The target was the meromycolate extension acyl carrier protein of Mycobacterium tuberculosis.

Target sequence: MPVTQEEIIAGIAEIIEEVTGIEPSEITPEKSFVDDLDIDSLSMVEIAVQTEDKYGVKIPDEDLAGLRTVGDVVAYIQKLEEENPEAAQALRAKIESENPDAVANVQARLEAESK

Starting binder: QSYYYKVYIRQKNPGKRYSPYELYDMLRQKKSTKIRRLGDNIFRLDIDYRGRIYTLDFMIEGIEAESEIMAEILLIRMLHRVKYEGVEGVVILQ

Structure prediction before any mutation:
């Protein structure tokens, strides 16, 4: 039996309360983590980690920024639980990169941008 | 072990250089942060910690950070993974 939207919202609300102290009653799908709940970047990372542990999912880092509201996270979890986990792994693998000259290039760019 | 992205960090304050572990701990205990974009995927983060401002310039490689808040999230996420998962996704520059 699939987990309902309401069950996932409740689970996310408990995680948010554990990380931030925000009461679960303030958590609705329309709420934005940053704009409405004033959740900071550190707390967002901690919420993401606890969500992954609770639902047995891995949220790719590039997708984390696209999850702006509680409803976005709920929909994302439902989608991942319905989809093949191996497809999510393949997407992450394509983003992996390795460049032996990267340090020198990054250092030069940071020097230029810093003046 | 390669990962999704890397974060290159230049610490702007004179004196002690902080490890990725120490930077993560500082961010857990900060009073506040301020971030601004310096260039293409390059950002400056000011950390108000114990009455002093610590400044980092950092670049993200492998993922485009579309906003300052996203860049800060990606930085903190990778520092967390270095600390708790042992990945090599953070490079501290000279």
């Amino acid at each position: 039996m699939p987990v309902t939207q309401e069950e996932i919202i409740a689970g996310i609300a408990e995680i948010i309360e554990e990380v931030t102290g925000i009461e679960p009653s303030e958590i609705t799908p329309e709420k934005s983590f940053v704009d409405d709940l004033d959740i900071d970047s550190l707390s967002m990372v901690e919420i993401a980690v606890q969500t992954e542990d609770k639902y047995g999912v891995k949220i790719p880092d590039e997708d984390l920024a696209g999850l702006r509201t509680v409803g976005d996270v709920v929909a994302y979890i439902q989608k991942l639980e319905e989809e093949n986990p191996e497809a999510a792994q393949a997407l992450r693998a394509k983003i992996e990169s390795e460049n032996p000259d990267a340090v020198a290039n990054v250092q030069a760019r940071l020097e230029a941008e810093s003046k | 072990q390669s990962y999704y992205y890397k974060v290159y960090i230049r610490q702007k304050n004179p004196g002690k250089r902080y490890s990725p572990y120490e930077l993560y701990d500082m961010l857990r205990q900060k009073k506040s942060t301020k971030i601004r974009r310096l260039g293409d995927n390059i950002f400056r983060l000011d950390i108000d910690y114990r009455g002093r401002i610590y400044t980092l310039d950092f670049m993200i490689e492998g993922i485009e950070a579309e906003s300052e808040i996203m860049a800060e999230i990606l930085l903190i996420r990778m520092l967390h993974r270095v600390k708790y998962e042992g990945v090599e996704g953070v490079v501290i520059l000279q």

All structures and effects on binding described here were computed, not measured.

## Round 1: I63N

The loop change I63N was predicted to diminish binding relative to the starting design, which remained the template. The isoleucine had rested against target D61 and E62, and with asparagine the binder could not be placed reliably. Even acidic side chains have nonpolar stems, which isoleucine probably covered better.

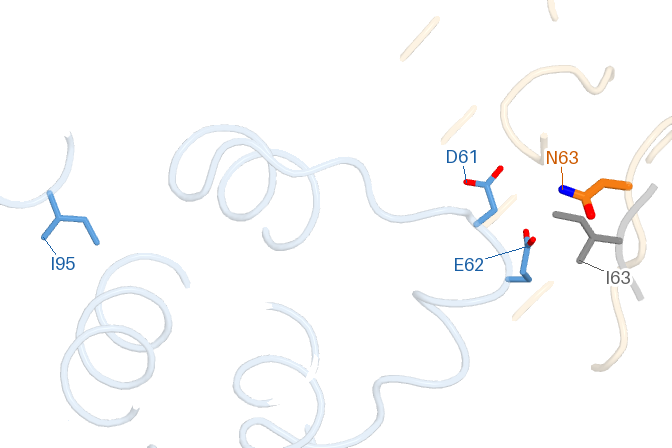
I63N beside target D61, E62 and I95, with the old side chain in gray, the new one in orange and target residues in blue. Each close-up shows one of several predicted models, with close polar atoms joined by dashes; the description keeps to bonds found in a majority of the models.

## Round 2: L93N and Q94S

Together, L93N and Q94S at the binder's C-terminus diminished predicted binding and were dropped. Neither position touched the target steadily, before or after. The binder shifted, bringing its Y3 against target I59 and D61 and taking its L74 off D61, but these contacts did not clearly explain the loss.

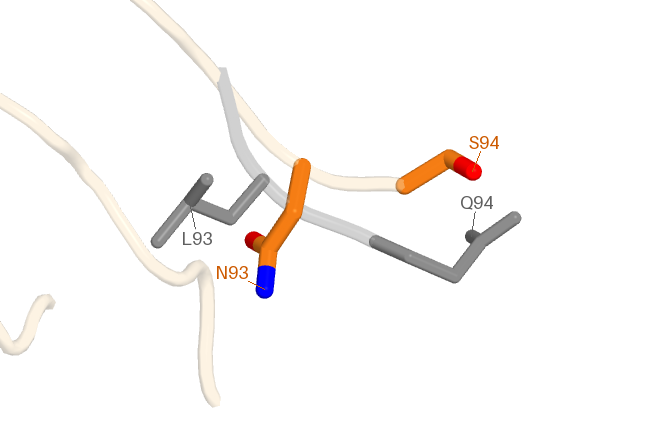
L93N and Q94S, with the old binder laid onto the new pose and no target residue close enough to draw.

## Round 3: R28L

R28L, in the binder's first helix, was predicted to diminish binding and was not kept. Arginine had leaned on target L42. Leucine might seem a natural partner there, yet no dependable binding arrangement emerged, suggesting that length or positive charge mattered near this acidic target.

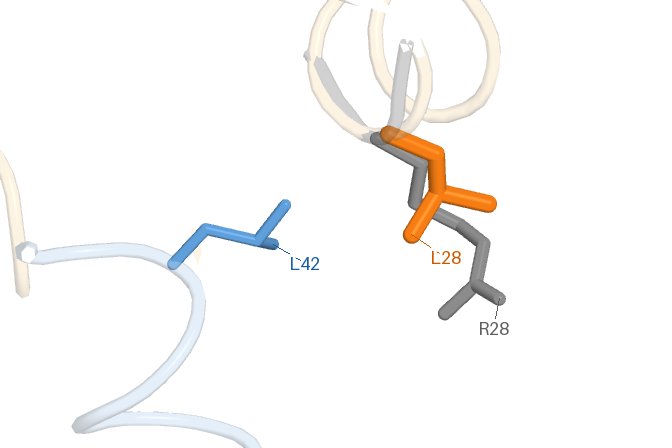
R28L next to target L42, with the old binder superimposed on the new pose.

## Round 4: Y24H and I69S

Combining Y24H in the first helix with I69S in the second greatly diminished predicted binding, so the template stood. Y24 had contacted target L42, while I69 only grazed target V34 and S41. Afterwards the binder's placement was uncertain. Both changes removed hydrophobic surface, and either could have been responsible.

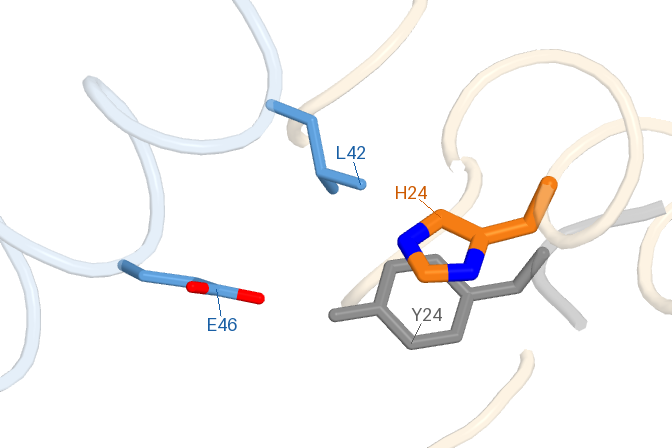
Y24H with target L42 and E46.

## Round 5: Y4R and D40K

Two binder loop changes, Y4R and D40K, were predicted to boost binding, and both entered the template. Y4 had only brushed target D61 and I95, whereas R4 lay against target D61 and E62 and formed a salt bridge with E62. The binder shifted, and its L74 and R77 lost their packing against D61.

Binder position 40 made no steady contact with either side chain. The new salt bridge was the likelier explanation, although both changes made the binder more positive and neither was tested alone.

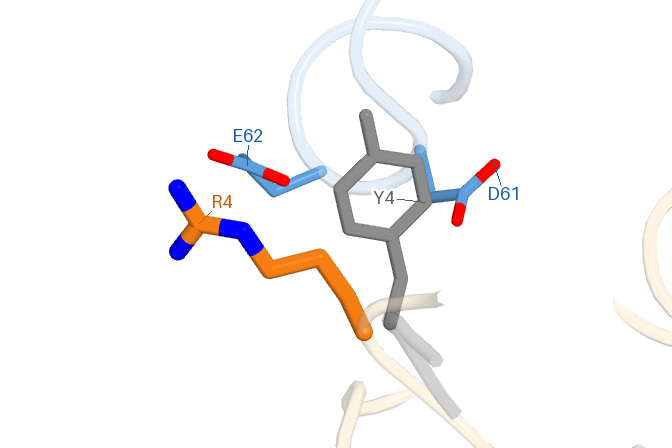
Y4R with target D61 and E62, the old binder overlaid on the new pose.

## Round 6: Y24F and E72Y

Predicted binding diminished slightly with Y24F in the first helix and E72Y in the second, and the pair was set aside. Each position kept its target partner, L42 and S41 respectively. Nearby packing was reshuffled: binder I73 gained target A65, but both it and I76 lost S41. The bulky tyrosine may have displaced its neighbours, though the missing hydroxyl at 24 could also have contributed.

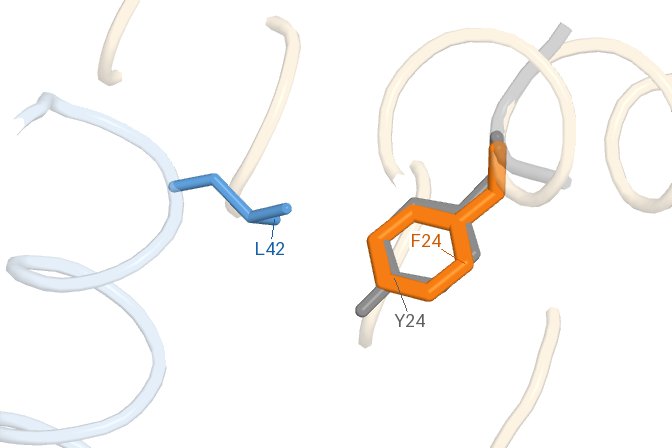
Y24F beside target L42.

## Round 7: R28K

R28K in the first helix left predicted binding essentially unchanged, and arginine stayed. In this template, R28 both touched target L42 and formed a salt bridge with target E46. Lysine kept only the L42 contact, while binder Y24 picked up a hydrogen bond to E46. Set against the leucine result, this suggested that either long, positive side chain would serve.

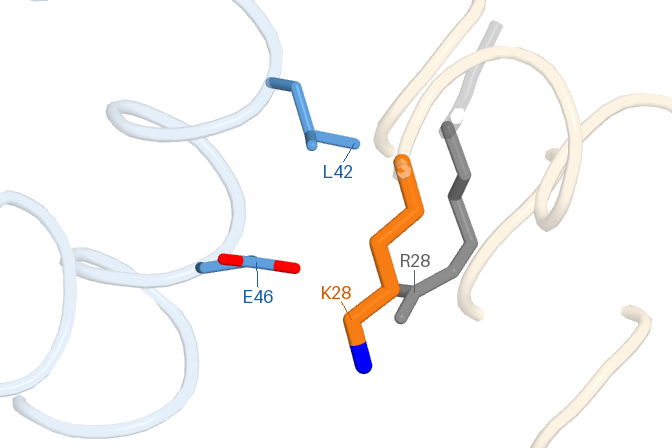
R28K with target L42 and E46.

## Round 8: I76M

In the second helix, I76M was predicted to diminish binding and was discarded. Isoleucine had covered target S41, L42 and V45, but methionine missed S41. Binder Y24 and R28 also came off L42, and R4 lost its salt bridge to target E62. The compact, branched isoleucine apparently seated the binder better than a flexible side chain of similar size.

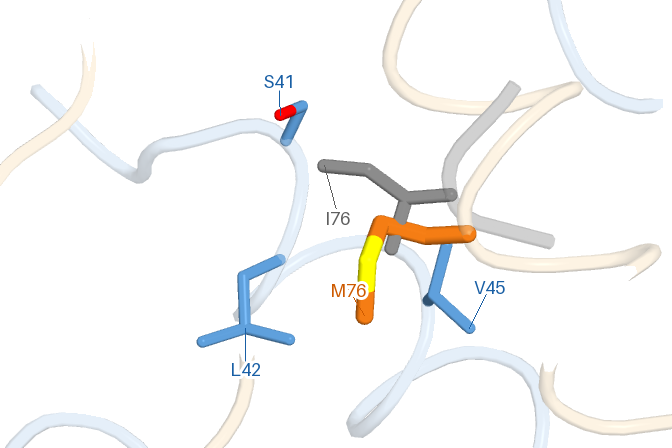
I76M among target S41, L42 and V45.

## Round 9: I42T

I42T, in the binder's third strand, gave a slight boost to predicted binding and joined the template. Neither isoleucine nor threonine contacted the target steadily, so the interface offered no explanation for the gain.

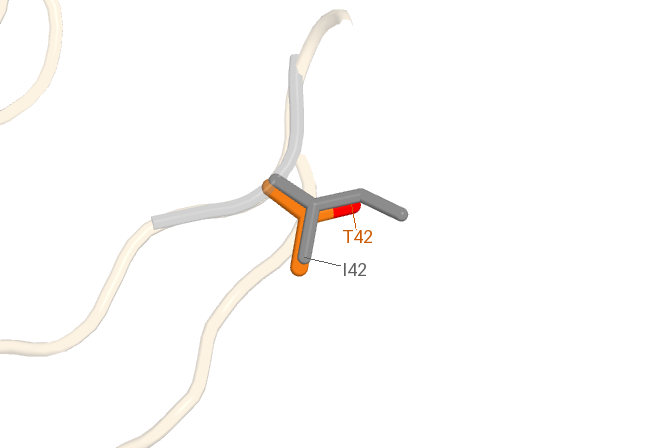
I42T, with no target residue near enough to show.

## Round 10: Q1W and E72N

Q1W at the N-terminus and E72N in the second helix were together predicted to diminish binding, and neither was retained. Q1 had touched and hydrogen-bonded to target K58, whereas tryptophan found no steady partner. N72 preserved the glutamate's contact with target S41 and added a hydrogen bond to it. That pointed to the lost K58 interaction, without isolating it.

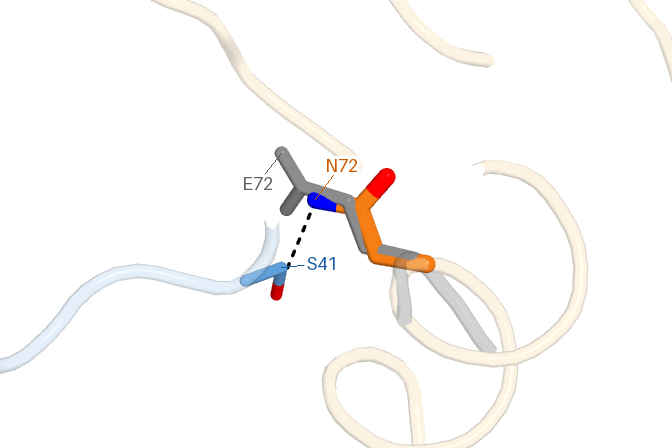
E72N next to target S41.

## Round 11: M70W

M70W in the second helix made little difference to predicted binding, so the template kept methionine. Tryptophan extended the contact with target A65 to L64, and binder E85 gained a salt bridge to target K58. Meanwhile, binder Y24 and R28 left target L42, and K30 lost its salt bridge to target D40. The gains and losses presumably cancelled.

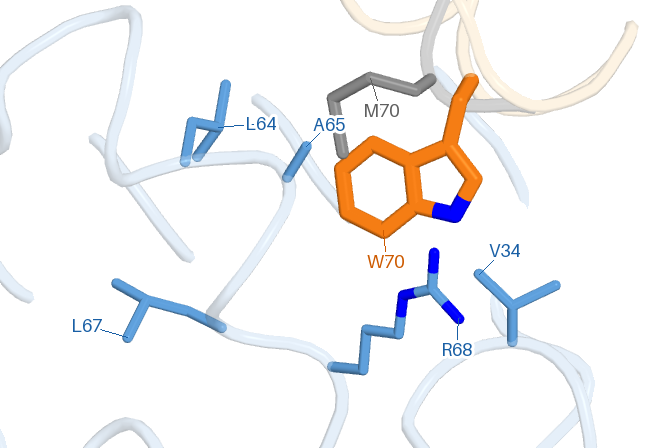
M70W with target V34, L64, A65, L67 and R68.

## Round 12: L74I and R77K

L74I and R77K, both in the second helix, were predicted to diminish binding sharply and were rejected. Lysine preserved the arginine's salt bridges to target E52 and D61, its hydrogen bond to the I59 backbone and its contact with V45, but no longer reached L64. Position 74 lost its own faint touch on L64, and binder I73 came off target M44.

Keeping the charge pairs was therefore not enough. Looser hydrophobic packing was a plausible cause, though it could not be assigned to one change.

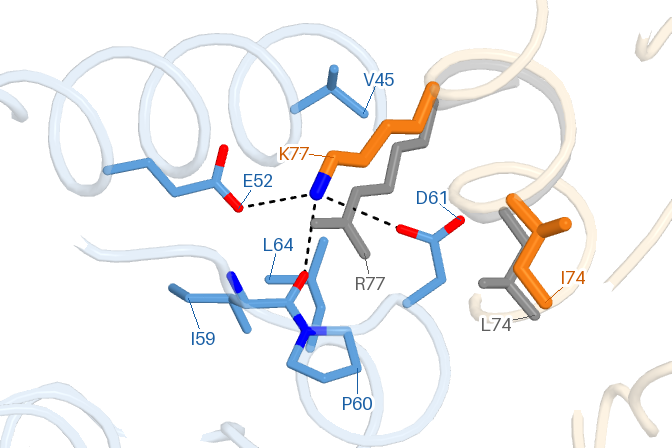
R77K and L74I with target V45, E52, I59, P60, D61 and L64.

## Round 13: R77E

Reversing a second-helix charge with R77E greatly diminished predicted binding, and the template was unchanged. Arginine had bridged target E52 and D61, and with glutamate the binder had no trustworthy placement. A negative charge between those carboxylates would most likely have turned attraction into repulsion.

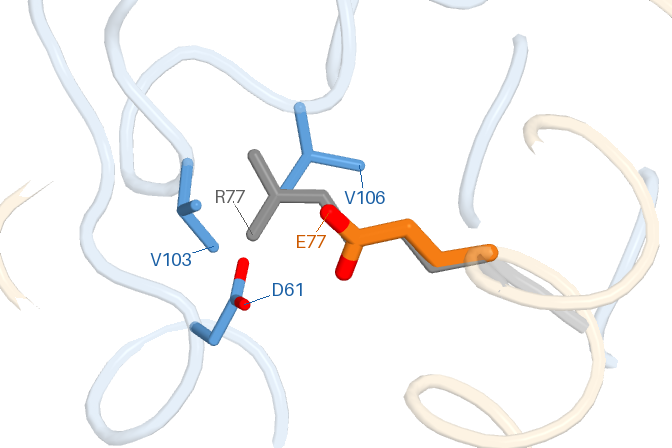
R77E with target D61, V103 and V106, the old binder laid onto the new pose.

## Round 14: K30R and I76Q

With K30R in a loop and I76Q in the second helix, predicted binding diminished steeply, and both were dropped. K30 had paired with target D40, and I76 had sat on target S41, L42 and V45. The new complex was too uncertain for its contacts to be read. A polar amide on that largely hydrophobic patch seemed the greater liability, but K30R could not be cleared.

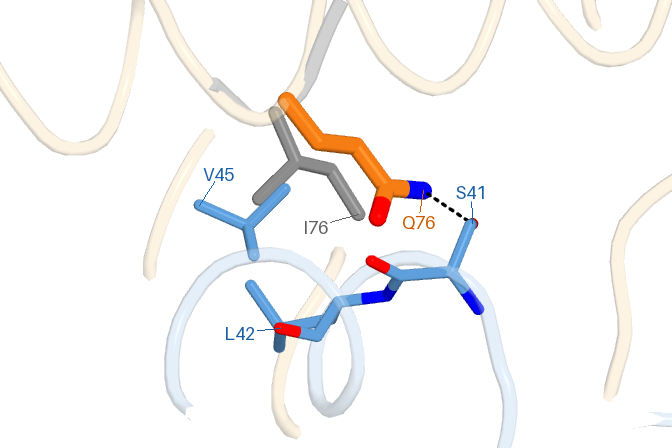
I76Q with target S41, L42 and V45.

## Round 15: I69W

I69W in the second helix was predicted to boost binding greatly and was carried into the template. Where isoleucine had merely skimmed target V34 and S41, tryptophan spread across V34, D40, S41, M44 and A65. Its broad ring probably filled space that the smaller side chain had left open.

The binder resettled, with its Y5 and Y24 gaining hydrogen bonds to target D61 and E46 respectively. The boost came despite some losses, including the hydrogen bond from binder R77 to the target's I59 backbone.

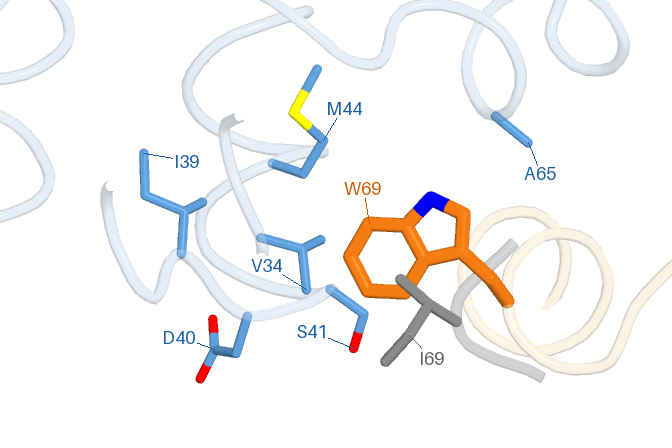
I69W among target V34, I39, D40, S41, M44 and A65.

## Round 16: L74G and I76Q

The second-helix pair L74G and I76Q diminished predicted binding and was not adopted. Glycine gave up the contact that L74 made with target D61 in this template, and may have loosened the helix. Glutamine still reached target S41, L42 and V45, but the binder shifted and its I63 and M70 left target E62. Glutamine probably suited the patch less well despite touching the same residues, although it was never tested alone.

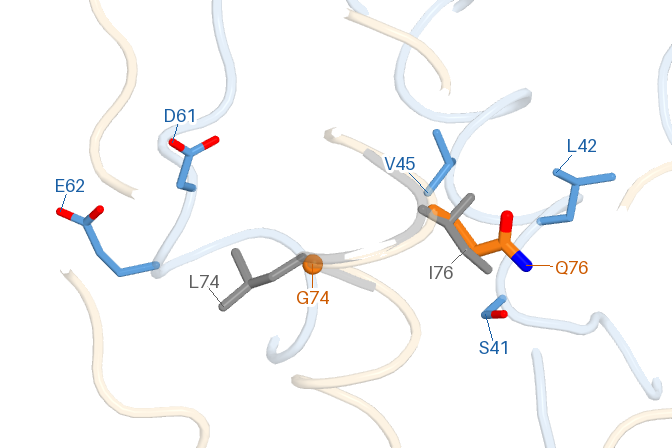
I76Q and L74G with target S41, L42, V45, D61 and E62.

## The resulting design

The best design came from round 15. It carried Y4R, D40K, I42T and I69W, and was predicted to bind far better than the start.

Final binder: QSYRYKVYIRQKNPGKRYSPYELYDMLRQKKSTKIRRLGKNTFRLDIDYRGRIYTLDFMIEGIEAESEWMAEILLIRMLHRVKYEGVEGVVILQ

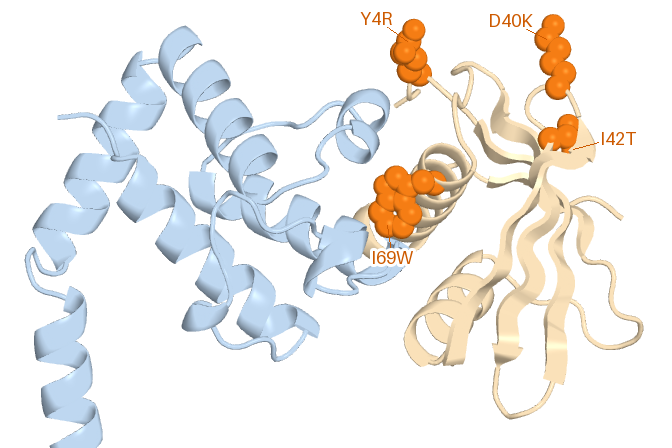
The whole final complex, with the target in pale blue, the binder in pale orange and side chains that differ from the start as orange spheres.

## What the predictions favored

The predictions favored a hydrophobic face on the binder's second helix, laid along the target from S41 to V49 and reaching L64 and A65. The clearest gain was a large aromatic at binder position 69. Beside it, I73 covered target M44, V45 and L64, and position 76 did best with branched, nonpolar isoleucine. Bulk helped only in the appropriate place, since tryptophan at 70 brought no net benefit.

Around that face, the predictions favored positive side chains opposite the target's acids: binder R77 against E52 and D61, R81 against D61, R4 against E62 and K30 against D40. Binder position 28 accepted arginine or lysine, while tyrosines at 5 and 24 combined packing with hydrogen bonds.

The thing most clearly to avoid was a negative charge at binder position 77. Asparagine at 63, leucine at 28 and methionine at 76 each diminished predicted binding too. Glutamine at 76, lysine at 77, serine at 69 and histidine at 24 also looked unfavorable, though that evidence came only from paired changes.